# Mutating a minibinder against a Bacillus MaoC-like protein

The starting design is a 94-residue minibinder that lies against a MaoC-like domain-containing protein from Bacillus, using three helices and a strand.

Target sequence: MKTIEFIISEADIEAFAHVSGDFNPVHLDQEYAKVHGFPNRISHGLLTMGKVWSVLSSHFLKPNDLPYSYEMKFIAPVFVGDTVTLSINHVGDKWTIKGVCAKKPIINATILIKQ

Starting binder sequence: MSKLERIKQDLKNMLPYFERYKDEEEEEEEEAEENGKTVRIKSPKGLLTIIGMAIILIVVEILEELGEDADEEEEEELEEIEELAREILRQIRQ

Folding the sequences together gives this model.
Amino acid sequence: MKTIEFIISEADIEAFAHVSGDFNPVHLDQEYAKVHGFPNRISHGLLTMGKVWSVLSSHFLKPNDLPYSYEMKFIAPVFVGDTVTLSINHVGDKWTIKGVCAKKPIINATILIKQ
Amino acid sequence: MSKLERIKQDLKNMLPYFERYKDEEEEEEEEAEENGKTVRIKSPKGLLTIIGMAIILIVVEILEELGEDADEEEEEELEEIEELAREILRQIRQ
């Protein structure tokens, strides 16, 4: 088991909104998020998946290692600026990733990677 | 290989796949239904899109961290990476 941390930044959110076309203010507007019951802006689900892949591939994979299945369960929102700690295990092709923020679960992921 | 060279090579390897899949029918693609709790992606196009977005996010972070500290060779390599990332962005948006 190995651990790695990441943060979803404002630049990440803005880049993903531009790429995806998803400009929902819950992701981009801090005051809007607060009015709607969130302490801060929340990450897009696919952005979180992309960031997890970025961190995983950078630390453990070769450039041409590609996934053939990627599943993520969203347990709680991922907030801009909060530190996410990933616990990573793998057996064969199967990579299991658990993400927590302040020790509370926020995501679980399973990625199948052909190496 | 430097981190910048690795990112550039990954982008170059991915562009032909994005271009090919942009024109292909998606009959065999399985897309996960988003219900607010679980997303599952098994289609080649969907998986390559996630990888492309991850690389774009890495480029954004590197550009923010380097700022004015990049030397001339790093600036040239970052410009090539930014152009490749823009091309991927164009293909993802359609």
């Amino acid at each position: 088991m190995k651990t790695i941390e990441f943060i979803i930044s404002e630049a990440d959110i803005e880049a993903f909104a531009h790429v995806s076309g998803d400009f929902n203010p819950v992701h981009l507007d801090q005051e809007y998020a607060k009015v709607h019951g969130f302490p801060n802006r929340i990450s897009h689900g696919l952005l979180t998946m992309g960031k997890v892949w970025s961190v995983l591939s950078s630390h453990f994979l070769k450039p041409n290692d590609l996934p053939y299945s990627y599943e993520m369960k969203f347990i709680a929102p991922v907030f801009v600026g909060d530190t996410v700690t990933l616990s990573i295990n793998h057996v064969g092709d199967k990579w299991t990733i658990k993400g927590v923020c302040a020790k509370k679960p926020i995501i679980n992921a399973t990625i199948l990677i052909k190496q | 290989m430097s981190k910048l060279e690795r990112i550039k090579q990954d982008l170059k390897n991915m562009l032909p796949y994005f271009e090919r899949y942009k024109d292909e029918e998606e009959e065999e693609e399985e897309e996960a239904e988003e219900n607010g709790k679980t997303v599952r992606i098994k289609s080649p196009k969907g998986l390559l899109t996630i990888i492309g977005m991850a690389i774009i996010l890495i480029v954004v972070e590197i550009l923010e961290e380097l700022g004015e500290d990049a030397d001339e060779e790093e600036e040239e390599e970052l410009e090539e990476i930014e152009e490749l990332a823009r091309e991927i962005l164009r293909q993802i948006r359609q």

All structures and outcomes here are computed rather than measured, so any statement about binding is a prediction.

The binder's strand pairs with a target strand, its K37, V39 and I41 forming backbone hydrogen bonds to target F74, M72 and Y70. Binder helix 2 lays L47, I50, I51, M53, A54, L57 and I58 across that strand and the neighboring target helices. Helix 1 reaches the target loop around P63, while helix 3 meets target H18 and V19. This design is the first lead, and each round mutates the current lead.

## Round 1: K to N at position 42, R to K at position 93

The pair performs on par with the current lead in silico and is not kept. In the binder loop after the strand, N42 hydrogen-bonds to target S69, where lysine only rested against it. On helix 3, K93 loses arginine's hydrogen bond to the target H18 backbone, suggesting that this bond is dispensable.

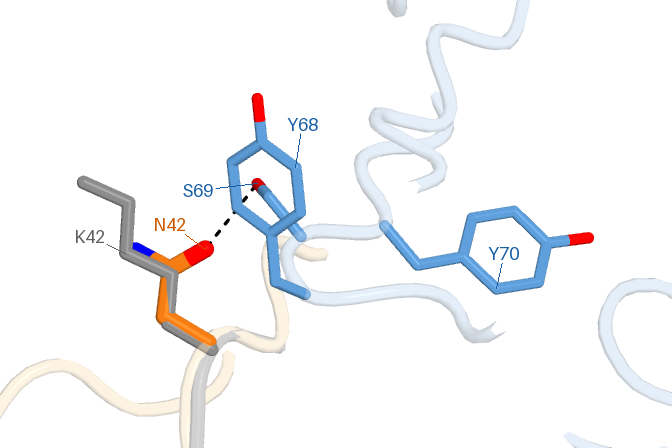
K to N at binder position 42 beside target Y68, S69 and Y70, with the old side chain gray, the new one orange and target residues blue. Throughout, dashed lines are the polar contacts of just the one model drawn; the text goes by what most predictions agree on, which may be fewer bonds.

## Round 2: N to M at position 35

Methionine makes no appreciable difference in silico, so the lead stands. Neither side chain at this binder loop position holds a lasting contact with the target, which probably leaves the added hydrophobic surface unused.

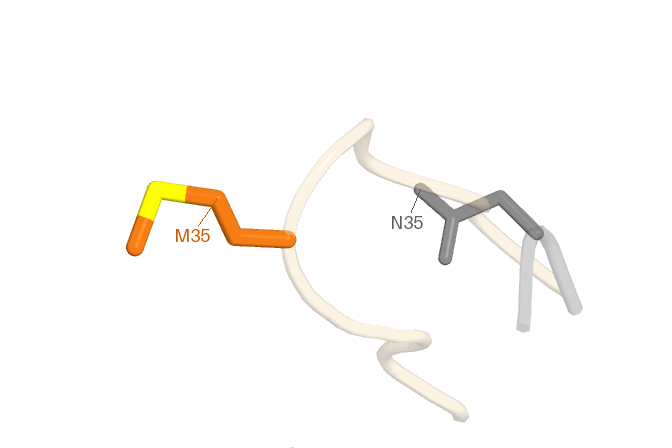
N to M at binder position 35, with the old binder laid onto the new pose and no target residue near enough to draw.

## Round 3: I to Q at position 50

This variant underperforms the lead by a wide margin in silico and is dropped. Binder I50, on helix 2, sits against target M49 and Y70, whereas the glutamine variant cannot be placed reliably. In this sequence background, losing that hydrophobic packing may cost more than a polar amide recovers.

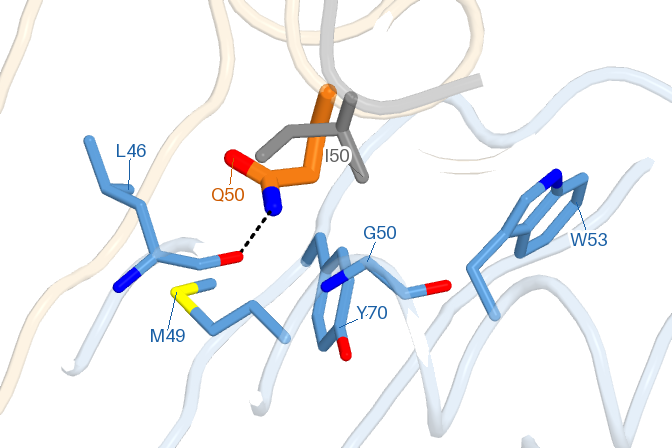
I to Q at binder position 50, with target L46, M49, G50, W53 and Y70.

## Round 4: L to K at position 47

Lysine underperforms severely in silico and is discarded. Binder L47, on helix 2, covers target P67, Y68, S69 and Y70. The variant has no dependable bound arrangement, plausibly because a charge is hard to bury against proline and aromatic rings.

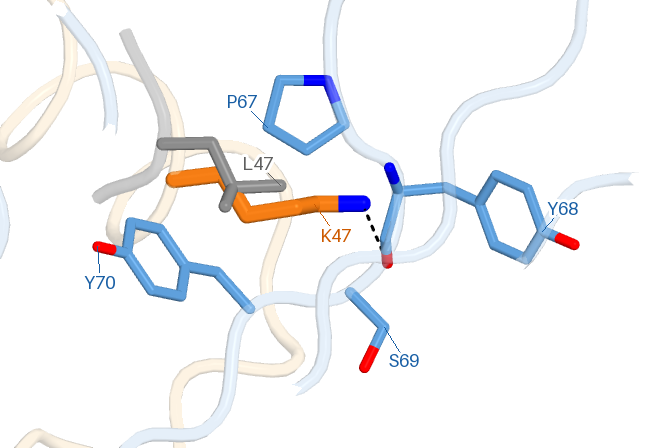
L to K at binder position 47, with target P67 through Y70.

## Round 5: K to E at position 42, R to D at position 93

In silico, the two charge reversals roughly match the lead, which stays. Binder E42 both touches and hydrogen-bonds to target S69, while D93 gives up the bond to target H18. Neither position appears to need a positive charge.

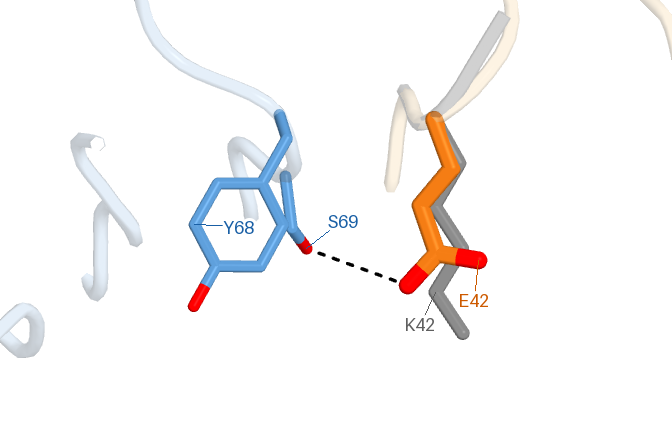
K to E at binder position 42, with target Y68 and S69.

## Round 6: R to K at position 6

The result is level with the lead in silico, and the mutation is not adopted. On helix 1, binder R6 hydrogen-bonds to the backbone of target S57 and L61 and leans on P63. Lysine keeps none of these contacts in this model, so they seem to contribute little in this background.

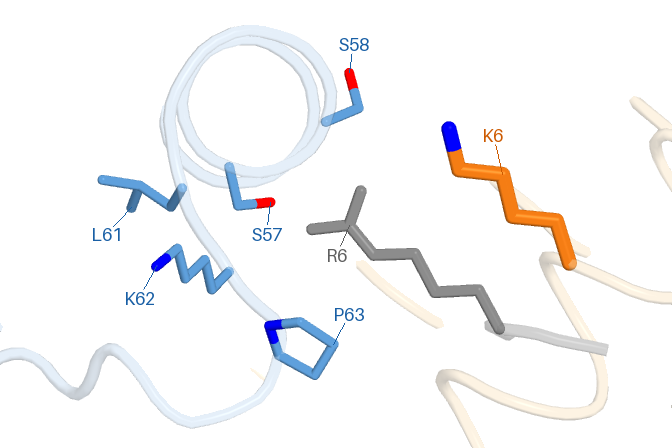
R to K at binder position 6, with target S57, S58, L61, K62 and P63.

## Round 7: K to T at position 42, I to K at position 55

Together these outperform the lead in silico, and both are carried forward. Binder T42 rests against target S69, as lysine did. On helix 2, I55 had no persistent contact, and K55 just reaches target S57. Lysine may suit this interface edge better than isoleucine, but such small contact changes do not explain the gain or assign it to either mutation.

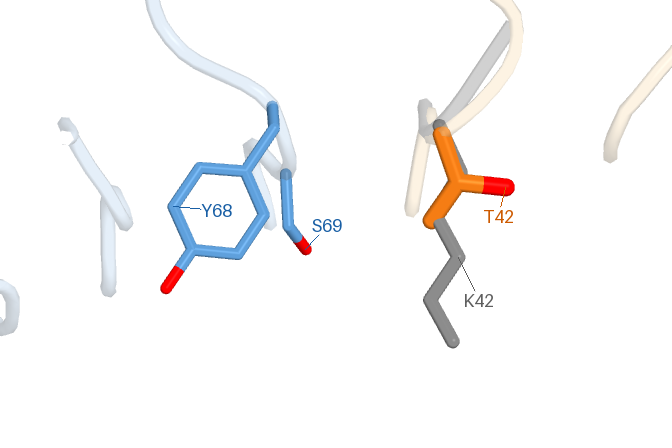
K to T at binder position 42, with target Y68 and S69.

## Round 8: A to Y at position 54, E to F at position 64, I to W at position 92

The triple mutant heavily underperforms the new lead in silico and is abandoned. In the lead, binder A54 fits against target G50, E64 at the far end of helix 2 grazes target A11, and I92 on helix 3 has no regular contact. The variant yields no trustworthy pose. Tyrosine could crowd the close approach to G50, although the other aromatics may also contribute.

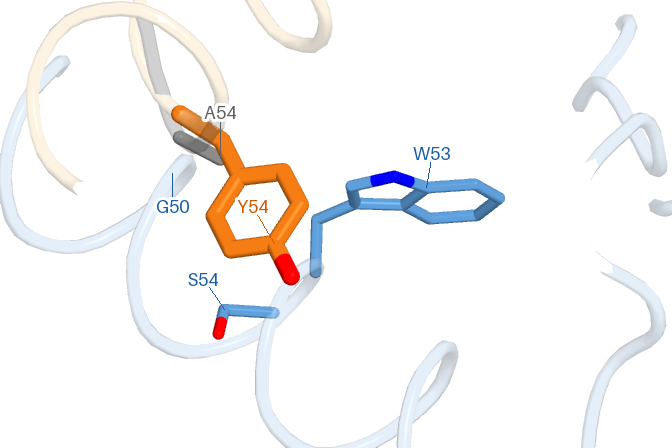
A to Y at binder position 54, with target G50, W53 and S54.

## Round 9: L to V at position 47, I to H at position 58

These helix 2 mutations underperform in silico, leaving the lead unchanged. Binder V47 retains target P67 but no longer reaches Y68 or Y70, and H58 loses isoleucine's contact with target S54. Reduced coverage at either site could account for the decline.

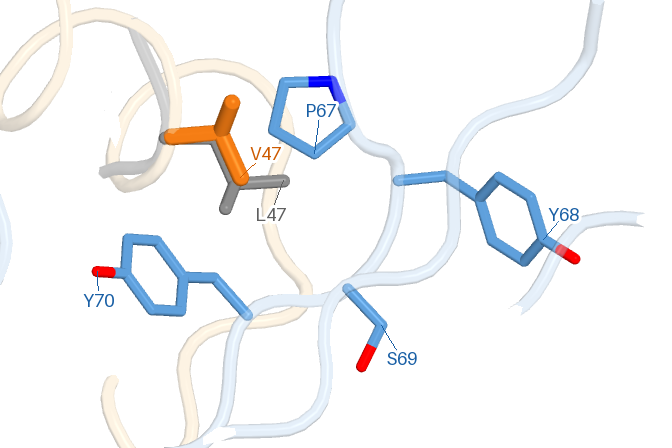
L to V at binder position 47, with target P67 through Y70.

## Round 10: E to W at position 34, N to L at position 35

This pair ties with the lead in silico and is set aside. The original binder loop residues had little contact with the target. Now W34 lies against target G45, L46 and F74, and L35 against A76 and P77. Binder V39 meanwhile loses target M49, which may offset the added packing.

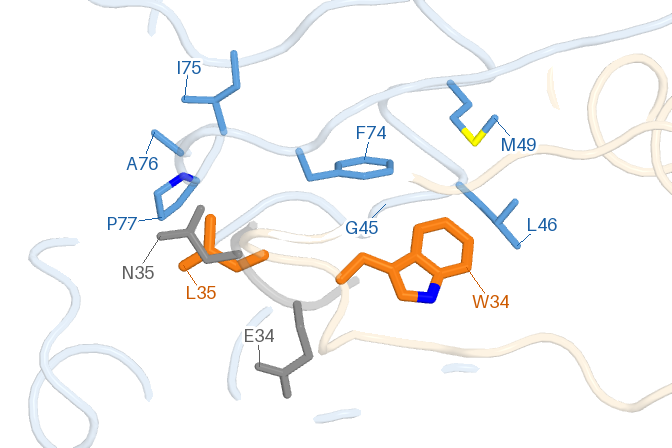
E to W and N to L at binder positions 34 and 35, with target residues including G45, L46, F74, A76 and P77.

## Round 11: N to V at position 13

Valine outperforms the current lead by a large margin in silico and is adopted. On helix 1, binder N13 hydrogen-bonded to target N64; V13 instead nestles against both P63 and N64. Binder R6 also gains hydrogen bonds to target S57 and L61. A compact nonpolar side chain probably suits the proline ring and helps seat the helix against this loop.

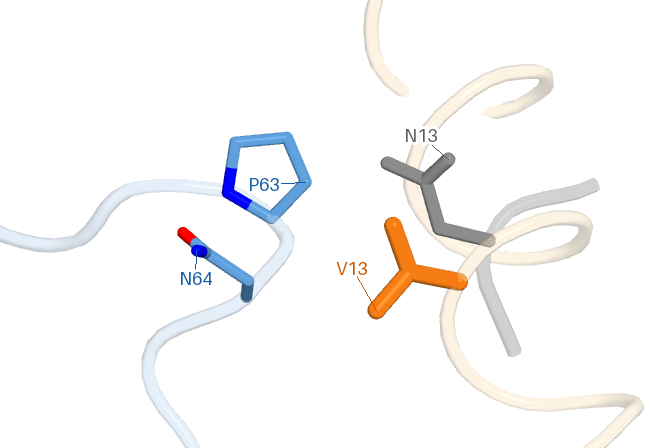
N to V at binder position 13, with target P63 and N64.

## Round 12: R to Y at position 40, I to W at position 51

In silico the double mutant underperforms sharply, and it is not retained. On the binder strand, Y40 touches target E71 as arginine did, but lacks a complementary charge. W51 keeps target W53 and trades P67 for L66, while binder L57 leaves target A15 and F16. The larger ring may shift helix 2, though the two effects are not separated.

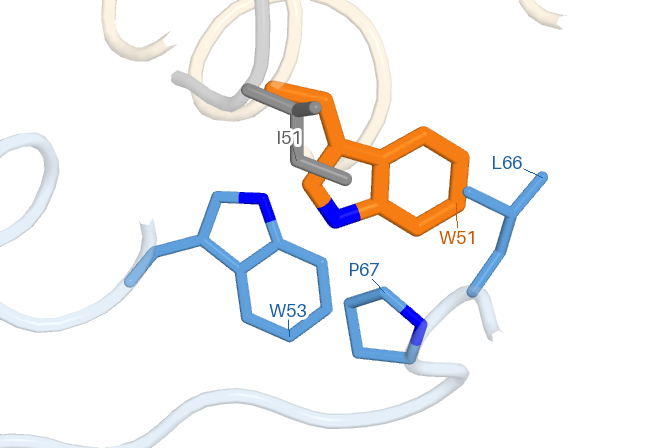
I to W at binder position 51, with target W53, L66 and P67.

## Round 13: Y to L at position 17, R to L at position 93

The two leucines greatly underperform the lead in silico and are discarded. Binder L17, on helix 1, still meets target L66 as tyrosine did. L93 loses the bond to target H18 and only brushes V19. That bond was lost harmlessly before, so the contacts leave this drop unexplained.

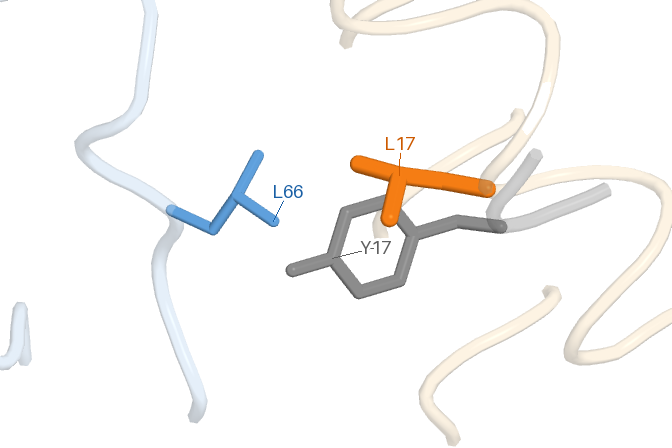
Y to L at binder position 17, with target L66.

## Round 14: L to S at position 89

Serine underperforms in silico, so leucine stays. Binder L89 on helix 3 presses against target V19, which the small, polar S89 scarcely reaches. Binder V13 also loses target P63. Hydrophobic cover over V19 likely helps hold the binder in position.

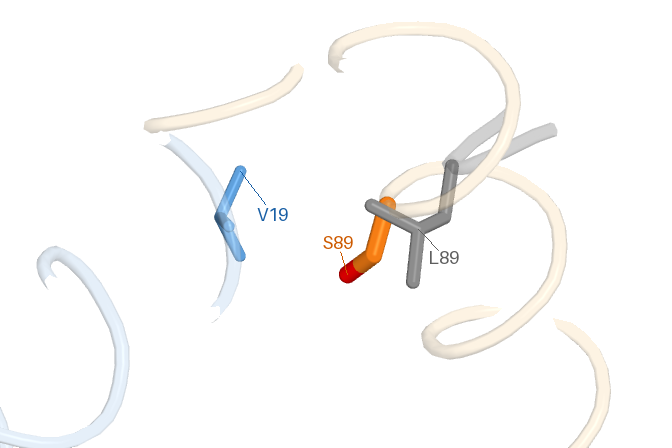
L to S at binder position 89, with target V19.

## Round 15: R to K at position 6, I to Q at position 50, I to E at position 58

The combination outperforms the current lead in silico and replaces it. Binder K6 now preserves arginine's contacts with target S57, L61, K62 and P63. Q50 gives up packing against target L46 and M49, but hydrogen-bonds to the L46 backbone and stays against Y70. E58 touches and hydrogen-bonds to target S54, which isoleucine only skimmed.

Both new polar groups on helix 2 thus find partners, although no single mutation can be credited. The same glutamine underperformed badly in round 3, so its effect apparently depends on the surrounding sequence.

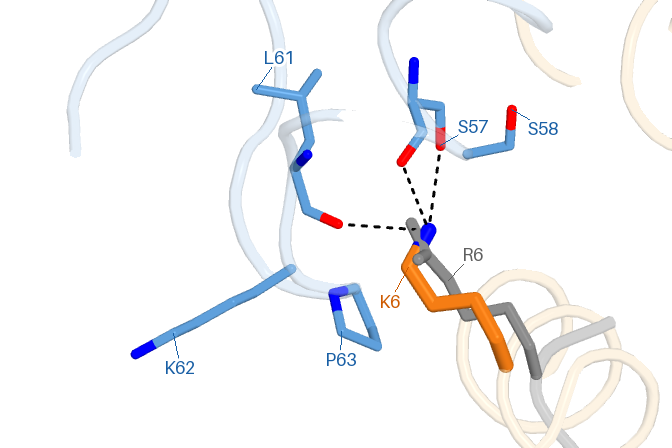
R to K at binder position 6, with target S57, S58, L61, K62 and P63.

## Round 16: Q to W at position 9, K to V at position 37, R to W at position 40

This set underperforms drastically in silico and goes no further. In the lead, binder Q9 on helix 1 touches target P63, K37 pairs through its backbone with target F74, and R40 forms a salt bridge with target E71. Tryptophan cannot make that bridge, but the variant's placement is too uncertain to identify the cause.

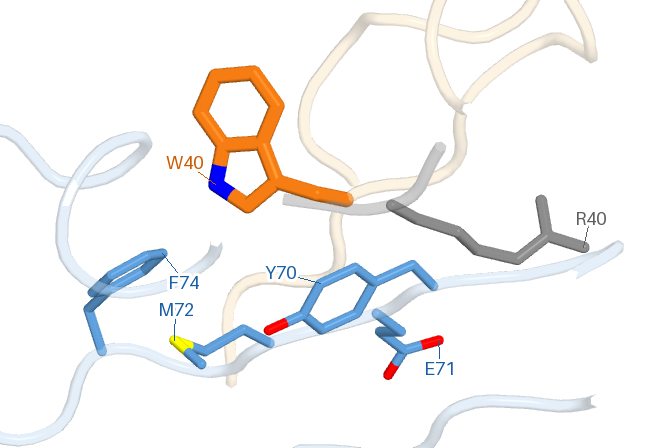
R to W at binder position 40, with the variant laid onto the earlier design's pose beside target Y70, E71, M72 and F74.

## Round 17: T to Y at position 38, R to K at position 40, A to G at position 54

The variant underperforms in silico, and the lead is kept. On the binder strand, Y38 retains threonine's contact with target E71, adds a hydrogen bond to it and reaches K73, while K40 preserves the salt bridge. G54 loses alanine's snug fit against target G50. Removing that methyl group, and making helix 2 more flexible, may outweigh the new contacts.

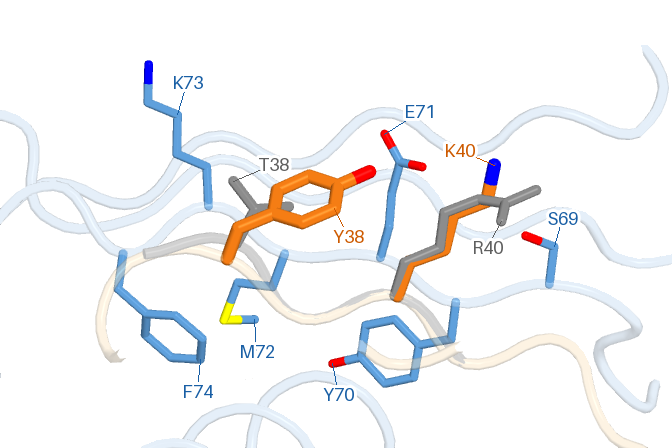
T to Y and R to K at binder positions 38 and 40, with target S69 through F74.

## Round 18: E to Y at position 34

Tyrosine neither outperforms nor underperforms the lead in silico, and it is not carried forward. Binder E34 only grazed target F74, whereas Y34 lies against target F38, I42, A76 and P77. As in round 10, more packing from this loop brings no evident predicted benefit.

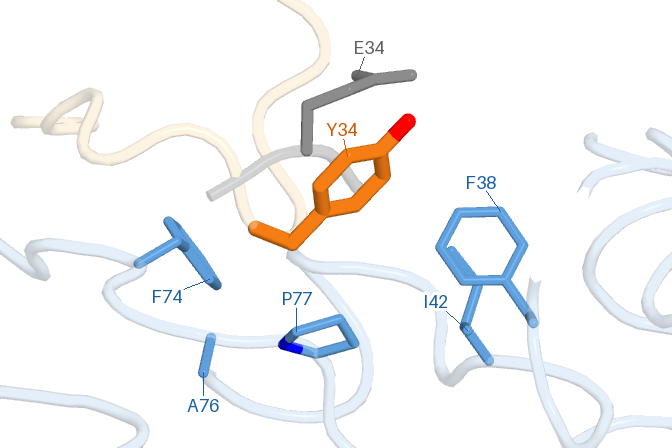
E to Y at binder position 34, with target F38, I42, F74, A76 and P77.

## Round 19: D to N at position 10, E to R at position 61

In silico, this pair underperforms the lead substantially and is dropped. Binder N10 settles against target P63, which aspartate only brushed. On helix 2, R61 replaces a faint contact with target K51 by a salt bridge to target D12. However, binder K6 loses its contacts with target K62 and P63 and a hydrogen bond to S57, suggesting that helix 1 is less well seated.

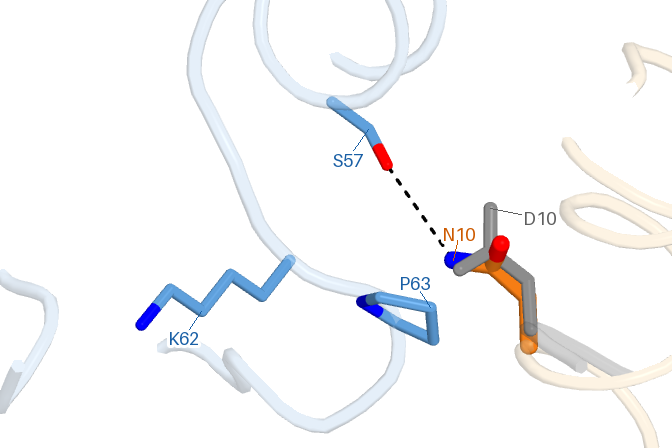
D to N at binder position 10, with target S57, K62 and P63.

## The final design and what the target favors

The best design overall is the lead from round 15, which far outperforms the start in silico and has a confidently predicted interface. It carries the mutations from rounds 7, 11 and 15, giving binder K6, V13, T42, Q50, K55 and E58.

Final binder sequence: MSKLEKIKQDLKVMLPYFERYKDEEEEEEEEAEENGKTVRITSPKGLLTQIGMAKILEVVEILEELGEDADEEEEEELEEIEELAREILRQIRQ

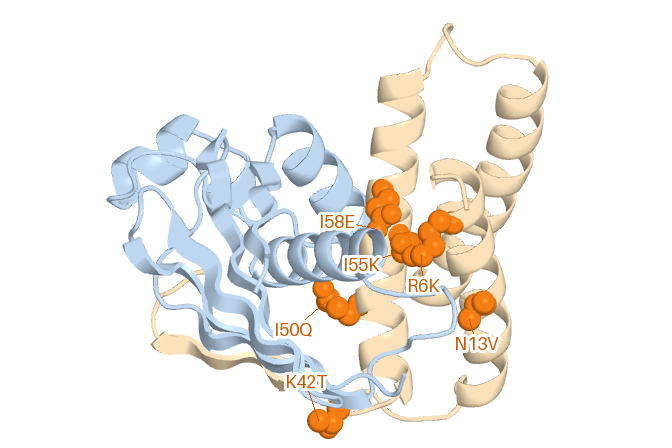
The final complex, with the target pale blue, the binder pale orange and side chains that differ from the start shown as orange spheres.

The predictions favor a binder strand paired with target Y70, M72 and F74, with hydrophobic V39 and I41 against target M49 and a positive residue at position 40 facing target E71. Beside it, helix 2 does best with leucine at 47 over target P67 to Y70, isoleucine at 51 against target W53, and alanine at 54 against target G50. Binder M53 and L57 cover the target helix around F16, and position 89 favors leucine over serine against target V19.

On helix 1, the clearest single gain comes from a compact hydrophobic residue at position 13 against target P63, accompanied by arginine or lysine at position 6. Polar residues on helix 2 are favored in combination where they find partners, as binder Q50, K55 and E58 do with the target's L46 backbone, S57 and S54.

The predictions argue against a charge at binder position 47 and glutamine at 50 introduced alone into the starting design. Less certainly, since these came with other mutations, they disfavor aromatics at 40, 51 and 54 and glycine at 54. Extra bulk at 34 and 35 adds contacts without improving predicted binding.